Reading the interface of a nanobody designed against ClpS

The target is ClpS from a PVC group bacterium, an adapter protein that delivers substrates to the ATP-dependent Clp protease.

Target sequence: MAVVATEQQIAQDPAQTKLRPAKLWHVILLDDDDHTYDYVIEMLMELFAHSMETAFKMAQEVDNDGRVIVDTTTLERAELKRDQIHAYGRDWRLERSKGSMSARIEPTP

Starting nanobody (VHH) sequence: QVQLQESGGGLVQPGGSLRLSCAASGFTLDDYFMSWVRQAPGEGREWVSSIVPGGDTTYYADSVKGRFTIARDNVKNTLYLLMDSLKSDDTAVYYCARLGRMKEGFSWGQGTQVTVSS

Computed backbone of the complex, before any changes:
Amino acid sequence: MAVVATEQQIAQDPAQTKLRPAKLWHVILLDDDDHTYDYVIEMLMELFAHSMETAFKMAQEVDNDGRVIVDTTTLERAELKRDQIHAYGRDWRLERSKGSMSARIEPTP
Amino acid sequence: QVQLQESGGGLVQPGGSLRLSCAASGFTLDDYFMSWVRQAPGEGREWVSSIVPGGDTTYYADSVKGRFTIARDNVKNTLYLLMDSLKSDDTAVYYCARLGRMKEGFSWGQGTQVTVSS
């Protein structure tokens, strides 16, 4: 179980400035109809080392909800993972597939 | 026309075995990820097992690993789930599913009931 550490408040002057843990970022996969479940599952297992069970659930979630959080990590790693999704390529199973799926990153709340 | 028809379910005692079959028509099984999914009364659908297209790589949910075996017969175009050491928690309707294009959902069969009860 990952435990999010709570930093104690640090005051520097009358205008209080809080020190916070480094903000994490979500990597978000967006749905489309130019890719198969097969493609999504294979990509998630390869790029994120997700188990088959996790990748299957994530593919269903993006299909049902239009988006799914596939990783939560540091900004630099999230940018790398987004770029890897964008470079993964077309779905060879579908003639109409012309490129990769779309992803974005968002800071955690 | 894509069709999937599950069969082979039934009532068994704990520790028993069953073989489920899924006859497919309208497509070639070997071209798709094929999956078994189950649904117990009052529960959502739970992924059980998958087999990769064109190969022998198989995957299992932790709850069934070591007890269930997924297999494909490309001559008969039929998917199997060999279930051993059955437990009461395995009681569910079992569905054969073809994974497909996003936004088109899965193709499912009618399901076959498995009941494990003493």

The site on the target has a helical face bearing Y37, I41, M45, M52, F56 and Q60, along with the acidic D38, E53 and D63. Adjacent target loops contribute D31, D32, D33, H35, T36, R93, L94 and R96. Numbering is sequential along each chain and follows no antibody scheme.

The starting nanobody meets the helices through F33 in CDR1, W47 in the framework and Y59 in CDR2, while its CDR3 spans both helices and loops. Nothing here has been measured: all structures and effects on binding come from a model. Each trial makes a replacement in the current lead, initially the starting design, and is compared with it.

1. R101→D in CDR3 leaves predicted affinity about the same. The arginine forms a salt bridge and a hydrogen bond with target D33, but lies near the like charge of target R96. Aspartate pairs with R96 instead, while binder K103 loses its packing against target D31 and D32 and its backbone hydrogen bond to D63. Gains and losses seem to cancel, and the starting design stays the lead.

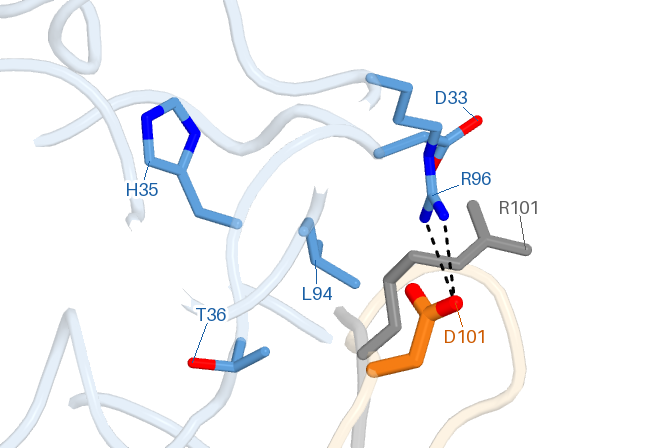
R101→D beside target D33, H35, T36, L94 and R96, with the old side chain in gray, the new one in orange and target residues in blue. Here and below, any dashes link polar atoms that lie close in one sampled model; the discussion ignores those that don't recur across predictions.

2. F33→E in CDR1 is expected to hurt. The phenylalanine rests against target D38, E42 and M52, with a backbone hydrogen bond to D38. With glutamate, the model cannot place the binder reliably. Removing a ring and bringing an acid toward the target's own acids is a plausible cause, and F33 stays.

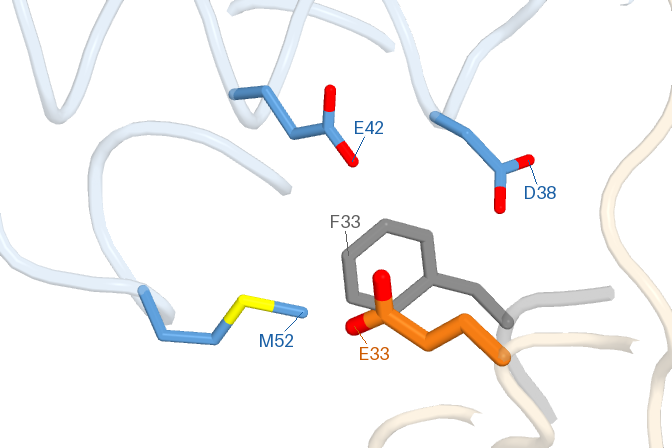
F33→E with target D38, E42 and M52.

3. Y32→F in CDR1 is predicted to be harmless, though no improvement. Either ring only grazes target D38, so the tyrosine hydroxyl appears to contribute little to this interface. The current lead is unchanged.

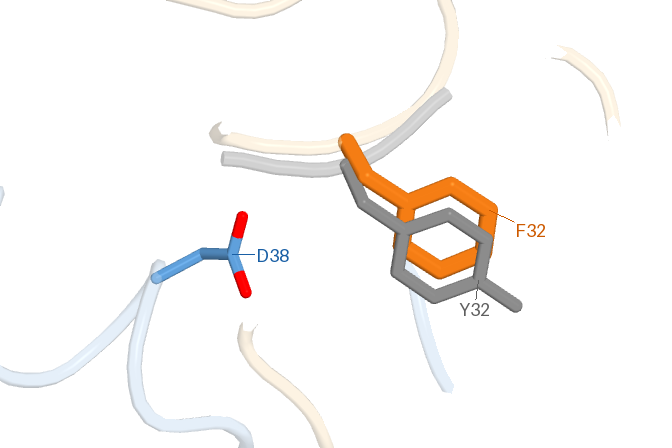
Y32→F next to target D38.

4. With S50→R in CDR2, predicted binding is weaker. Serine lies just within reach of target M52 and F56, and the arginine variant has no dependable bound arrangement. A long, charged side chain probably fits poorly beside these nonpolar residues, so serine remains.

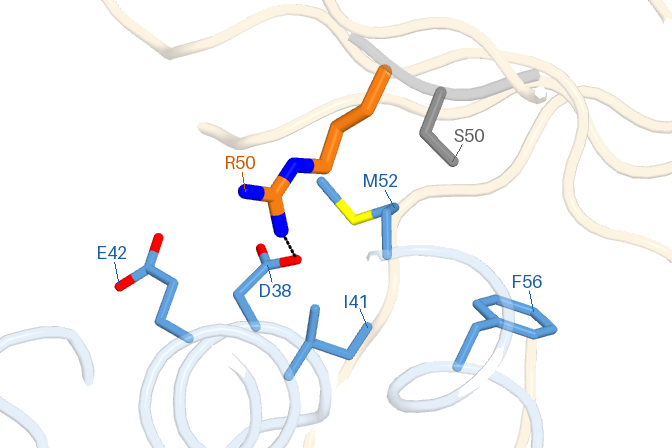
S50→R with target D38, I41, E42, M52 and F56.

5. F106→I in CDR3 increases predicted affinity. Phenylalanine contacts target Y37, F56 and Q60, and isoleucine keeps Y37 and Q60. Elsewhere, binder F33 loses its hydrogen bond to target D38 and its contact with E42, while binder D62 no longer sits near the like charge of target E53. The smaller, branched side chain may let the nanobody settle differently and ease that repulsion. This variant becomes the current lead.

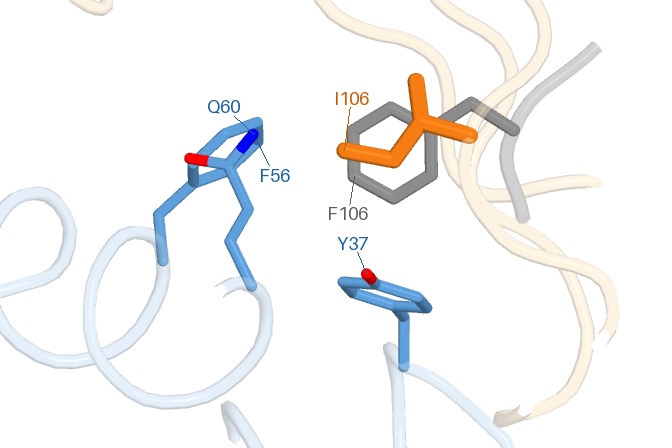
F106→I with target Y37, F56 and Q60.

6. S35→G in CDR1 makes the design less likely to bind, by the model. Serine brushes target F56, whereas glycine has no consistent contact with the target. So faint a contact hardly explains the result, although glycine might also loosen the nanobody's own strand. The replacement is dropped.

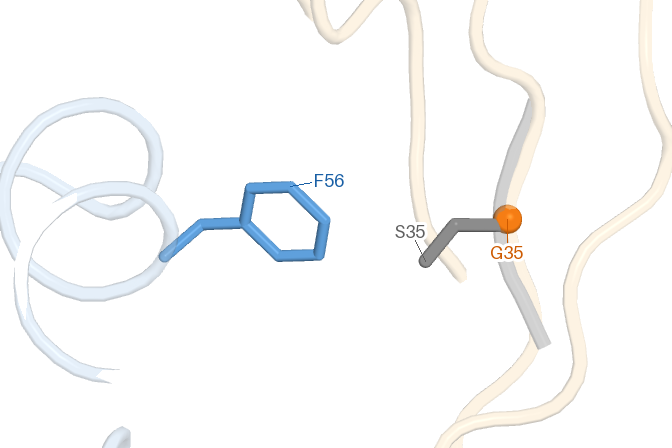
S35→G near target F56.

7. Predicted affinity decreases with L99→N in CDR3. Leucine lies against target Y37 and F56. Asparagine keeps Y37, gives up F56 and hydrogen bonds to target D38, and binder F33 recovers its hydrogen bond to D38 and its contact with target E42. These additions apparently cannot repay the loss of a hydrophobic side chain against the aromatic rings. The lead keeps L99.

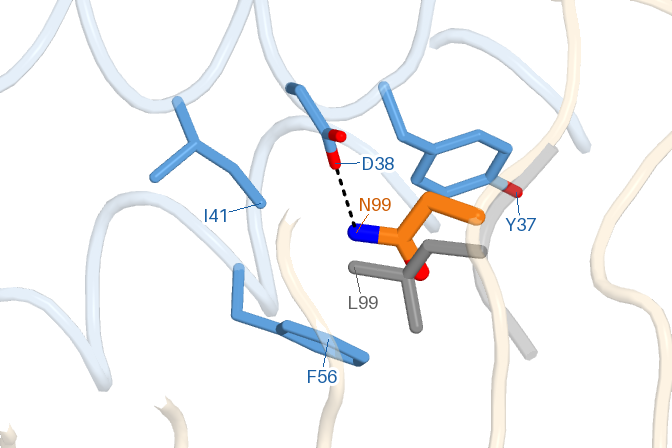
L99→N with target Y37, D38, I41 and F56.

8. L99→F is expected to hurt a great deal. Like leucine, phenylalanine touches target Y37 and F56, but binder I106 loses its contact with target Q60. The larger, stiffer ring may push CDR3 out of position. Together with trial 7, this suggests that both shape and hydrophobicity matter here, and leucine stays.

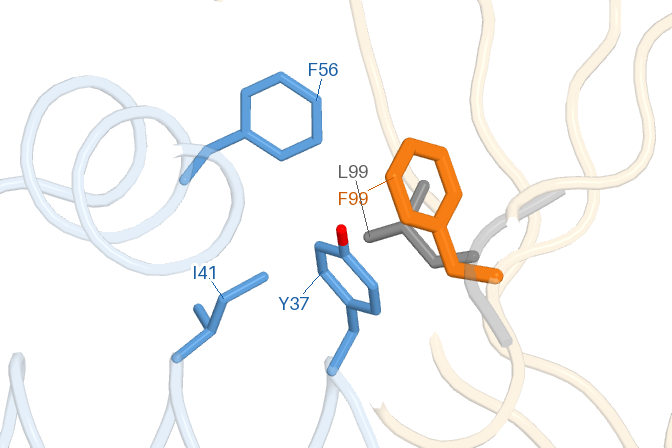
L99→F with target Y37, I41 and F56.

9. I106→V weakens predicted binding. Valine still meets target Y37 but, being a carbon shorter, loses the contact with target Q60. Since phenylalanine also does less well, isoleucine looks like a good intermediate size, and it is retained.

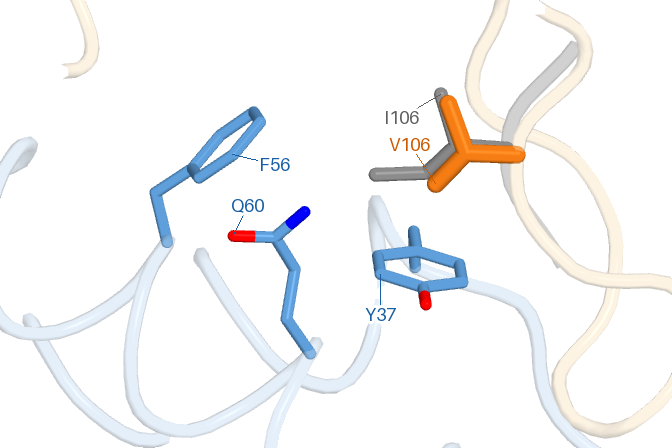
I106→V with target Y37, F56 and Q60.

10. I106→G is predicted to be very harmful. Glycine removes the side chain that meets target Y37 and Q60, and the model finds no convincing way to seat the binder. Lost packing and a more flexible CDR3 could both contribute. The current lead stands.

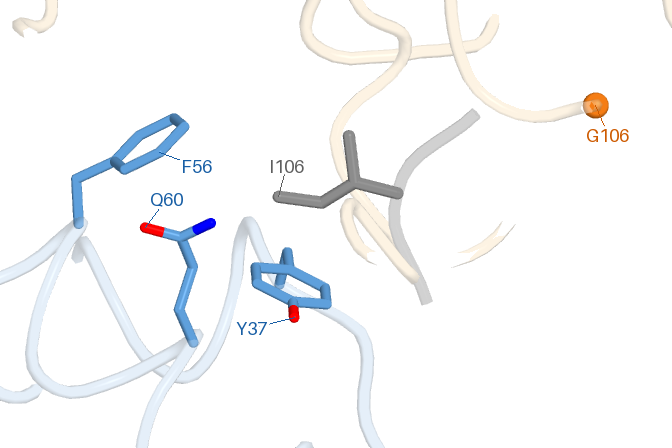
I106→G superimposed on the earlier design's pose, with target Y37, F56 and Q60.

11. With M102→N in CDR3, predicted affinity decreases sharply. Methionine nestles among target T36, Y37, V40, V62 and D63, and its backbone hydrogen bonds to that of target H35. The asparagine variant cannot be positioned with confidence. A short, polar amide is probably unable to fill the space that the long, nonpolar methionine occupies, so M102 stays.

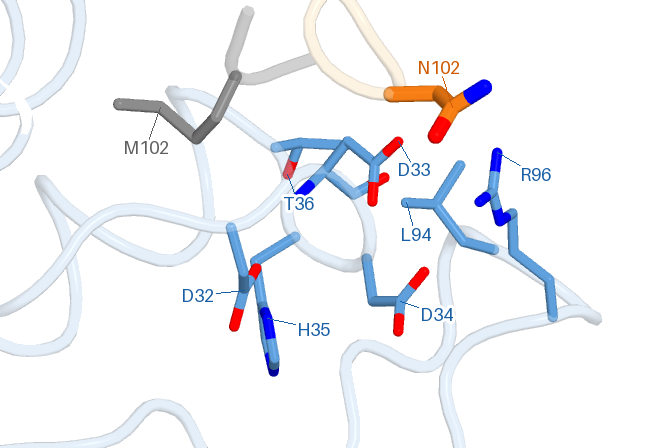
M102→N superimposed on the earlier design's pose, with target D32, D33, D34, H35, T36, L94 and R96.

12. S35→Y is predicted to be harmful. Tyrosine reaches much farther than serine, hydrogen bonding to target D38 and pressing against I41 and F56, and binder R101 gains contact with target R96. However, binder I106 leaves target Q60, and binder D62 is again near target E53. The added bulk seems to shift the nanobody at a cost greater than the new contacts are worth. It is not carried forward.

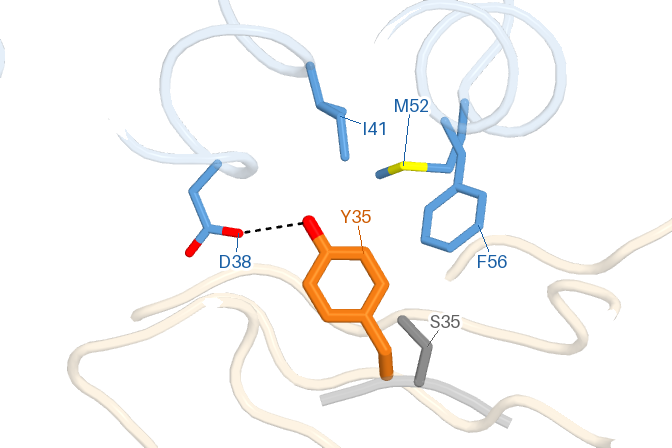
S35→Y with target D38, I41, M52 and F56.

13. S50→D leaves the design far less likely to bind, by the model. In the current lead serine only skims target M52, and aspartate skims M52 and F56, so the contacts say little. Burying a charge without a partner would be costly, which could account for both this result and that of arginine. Serine is kept.

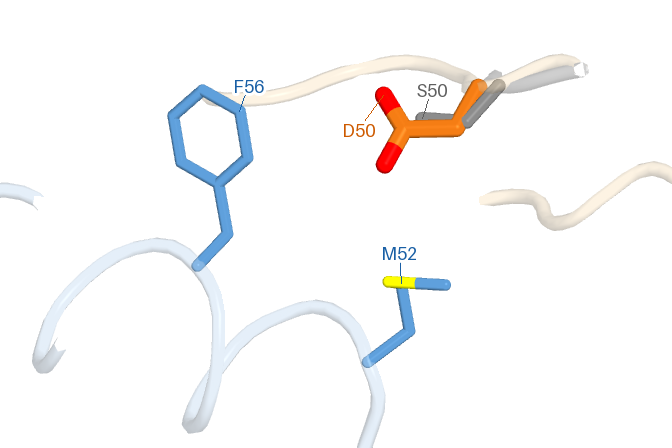
S50→D near target M52 and F56.

14. Predicted binding is weaker with M102→F. Phenylalanine preserves the backbone hydrogen bond to target H35 and touches the same residues as methionine. Its neighbors change, though: binder R101 trades packing against target D33 for T36, and binder K103 loses target D31 and D32. The rigid ring may fit only by displacing the rest of the loop. Methionine remains.

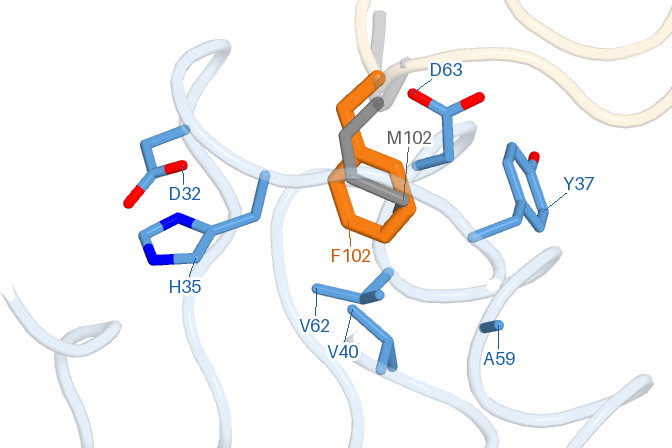
M102→F with target D32, H35, Y37, V40, A59, V62 and D63.

15. S35→D is expected to hurt badly. Serine sits at the edge of target F56, and with aspartate the modelled complex becomes too uncertain to read. A carboxylate is probably poorly tolerated in this nonpolar setting. Serine stays, having done better than smaller, larger and charged alternatives.

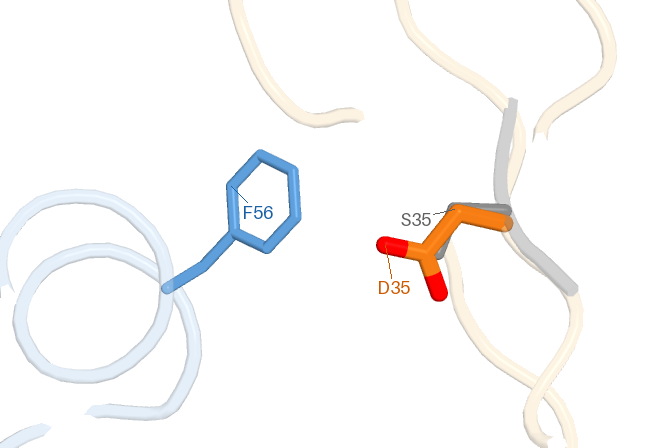
S35→D near target F56.

16. G100→D in CDR3 lowers predicted affinity. The backbone hydrogen bond with target Y37 survives, the new side chain finds no partner, and binder R101 gains contact with target R96. These contacts do not explain the decline. The loop may need a backbone shape that glycine adopts more easily, and the lead keeps G100.

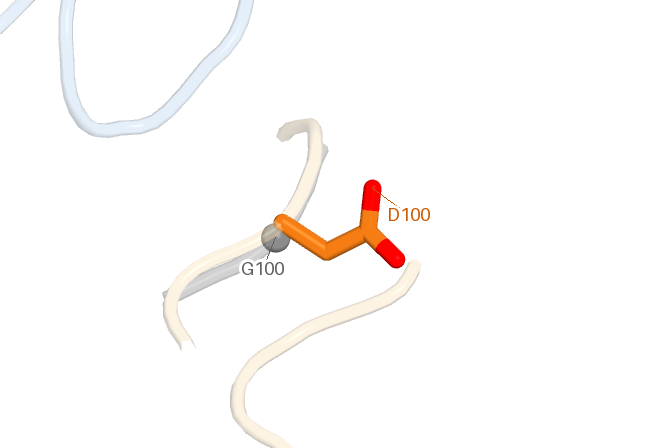
G100→D, with no target residue close enough to be drawn.

17. G100→Q is expected to hurt. Glutamine, like glycine, makes only the backbone hydrogen bond with target Y37. Because a neutral side chain also does worse, charge alone is an unlikely explanation at this position, and a conformational preference for glycine fits both trials. The current lead is unchanged.

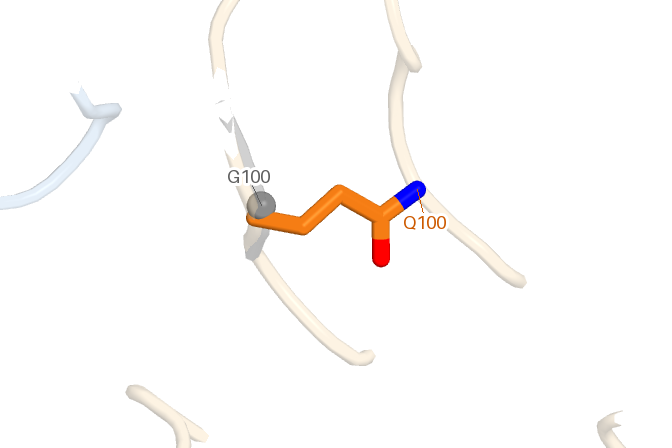
G100→Q, with no target residue near enough to show.

18. R101→D, now made in the lead carrying I106, is predicted to be helpful. Arginine's salt bridge and hydrogen bond with target D33 go, as does its repulsion with target R96. Aspartate forms a salt bridge with R96 and lies against target T36 and L94, while binder M102 loses T36 and binder K103 loses target D31 and D32. In trial 1 the aspartate lacks this packing against T36 and L94, so I106 may position the loop to make better use of it. This variant becomes the current lead.

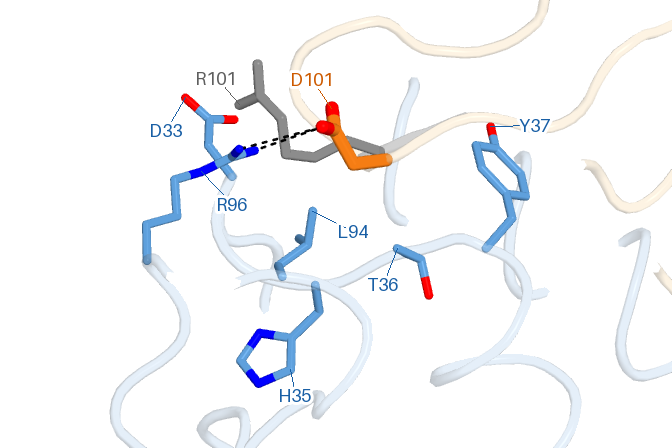
R101→D with target D33, H35, T36, Y37, L94 and R96.

19. With P53→R in CDR2, predicted binding is stronger. Proline scarcely reaches target D38, whereas arginine forms a salt bridge with it. The arginine also lies against target R93, bringing like charges close, but the salt bridge and added packing appear to outweigh that cost. The replacement is kept.

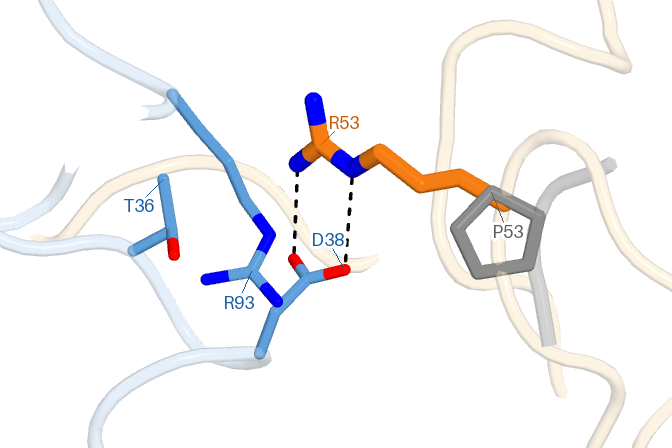
P53→R with target T36, D38 and R93.

The best design overall carries P53→R/R101→D/F106→I. Its predicted binding is far stronger than that of the starting nanobody, and the model is confident about its interface.

Final sequence: QVQLQESGGGLVQPGGSLRLSCAASGFTLDDYFMSWVRQAPGEGREWVSSIVRGGDTTYYADSVKGRFTIARDNVKNTLYLLMDSLKSDDTAVYYCARLGDMKEGISWGQGTQVTVSS

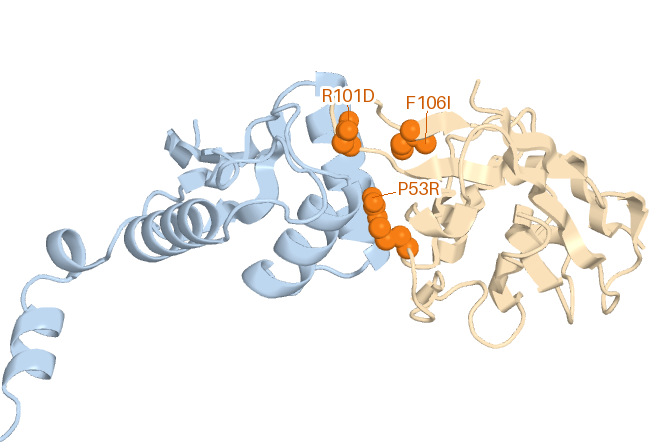
The whole final complex, with the target in pale blue, the binder in pale orange and the side chains of P53→R/R101→D/F106→I as orange spheres.

The predictions favor a binder that covers the target's helical face with hydrophobic side chains of closely matched size. Binder L99 lies against target Y37 and F56, M102 against Y37, V40 and D63, and I106 against Y37 and Q60. Phenylalanine does less well at each of these positions, as do asparagine at 99 or 102 and smaller residues at 106. Binder F33, V37, W47 and Y59 extend the patch over target I41, M45, M52 and F56, although of these only F33 is varied here. CDR3 also bonds backbone to backbone with target Y37 and H35 through positions 100 and 102, with glycine preferred at 100.

Around that core, the model favors charges with a specific partner: arginine at binder position 53 for target D38, and aspartate at 101 for target R96. The latter gain appears only once I106 is present, so a neutral replacement can be worth revisiting after the interface changes. The predictions argue against an acid at binder position 33, against charges at 35 or 50, where serine does best of the residues tried, and against extra bulk that adds contacts in one place while disturbing them in another.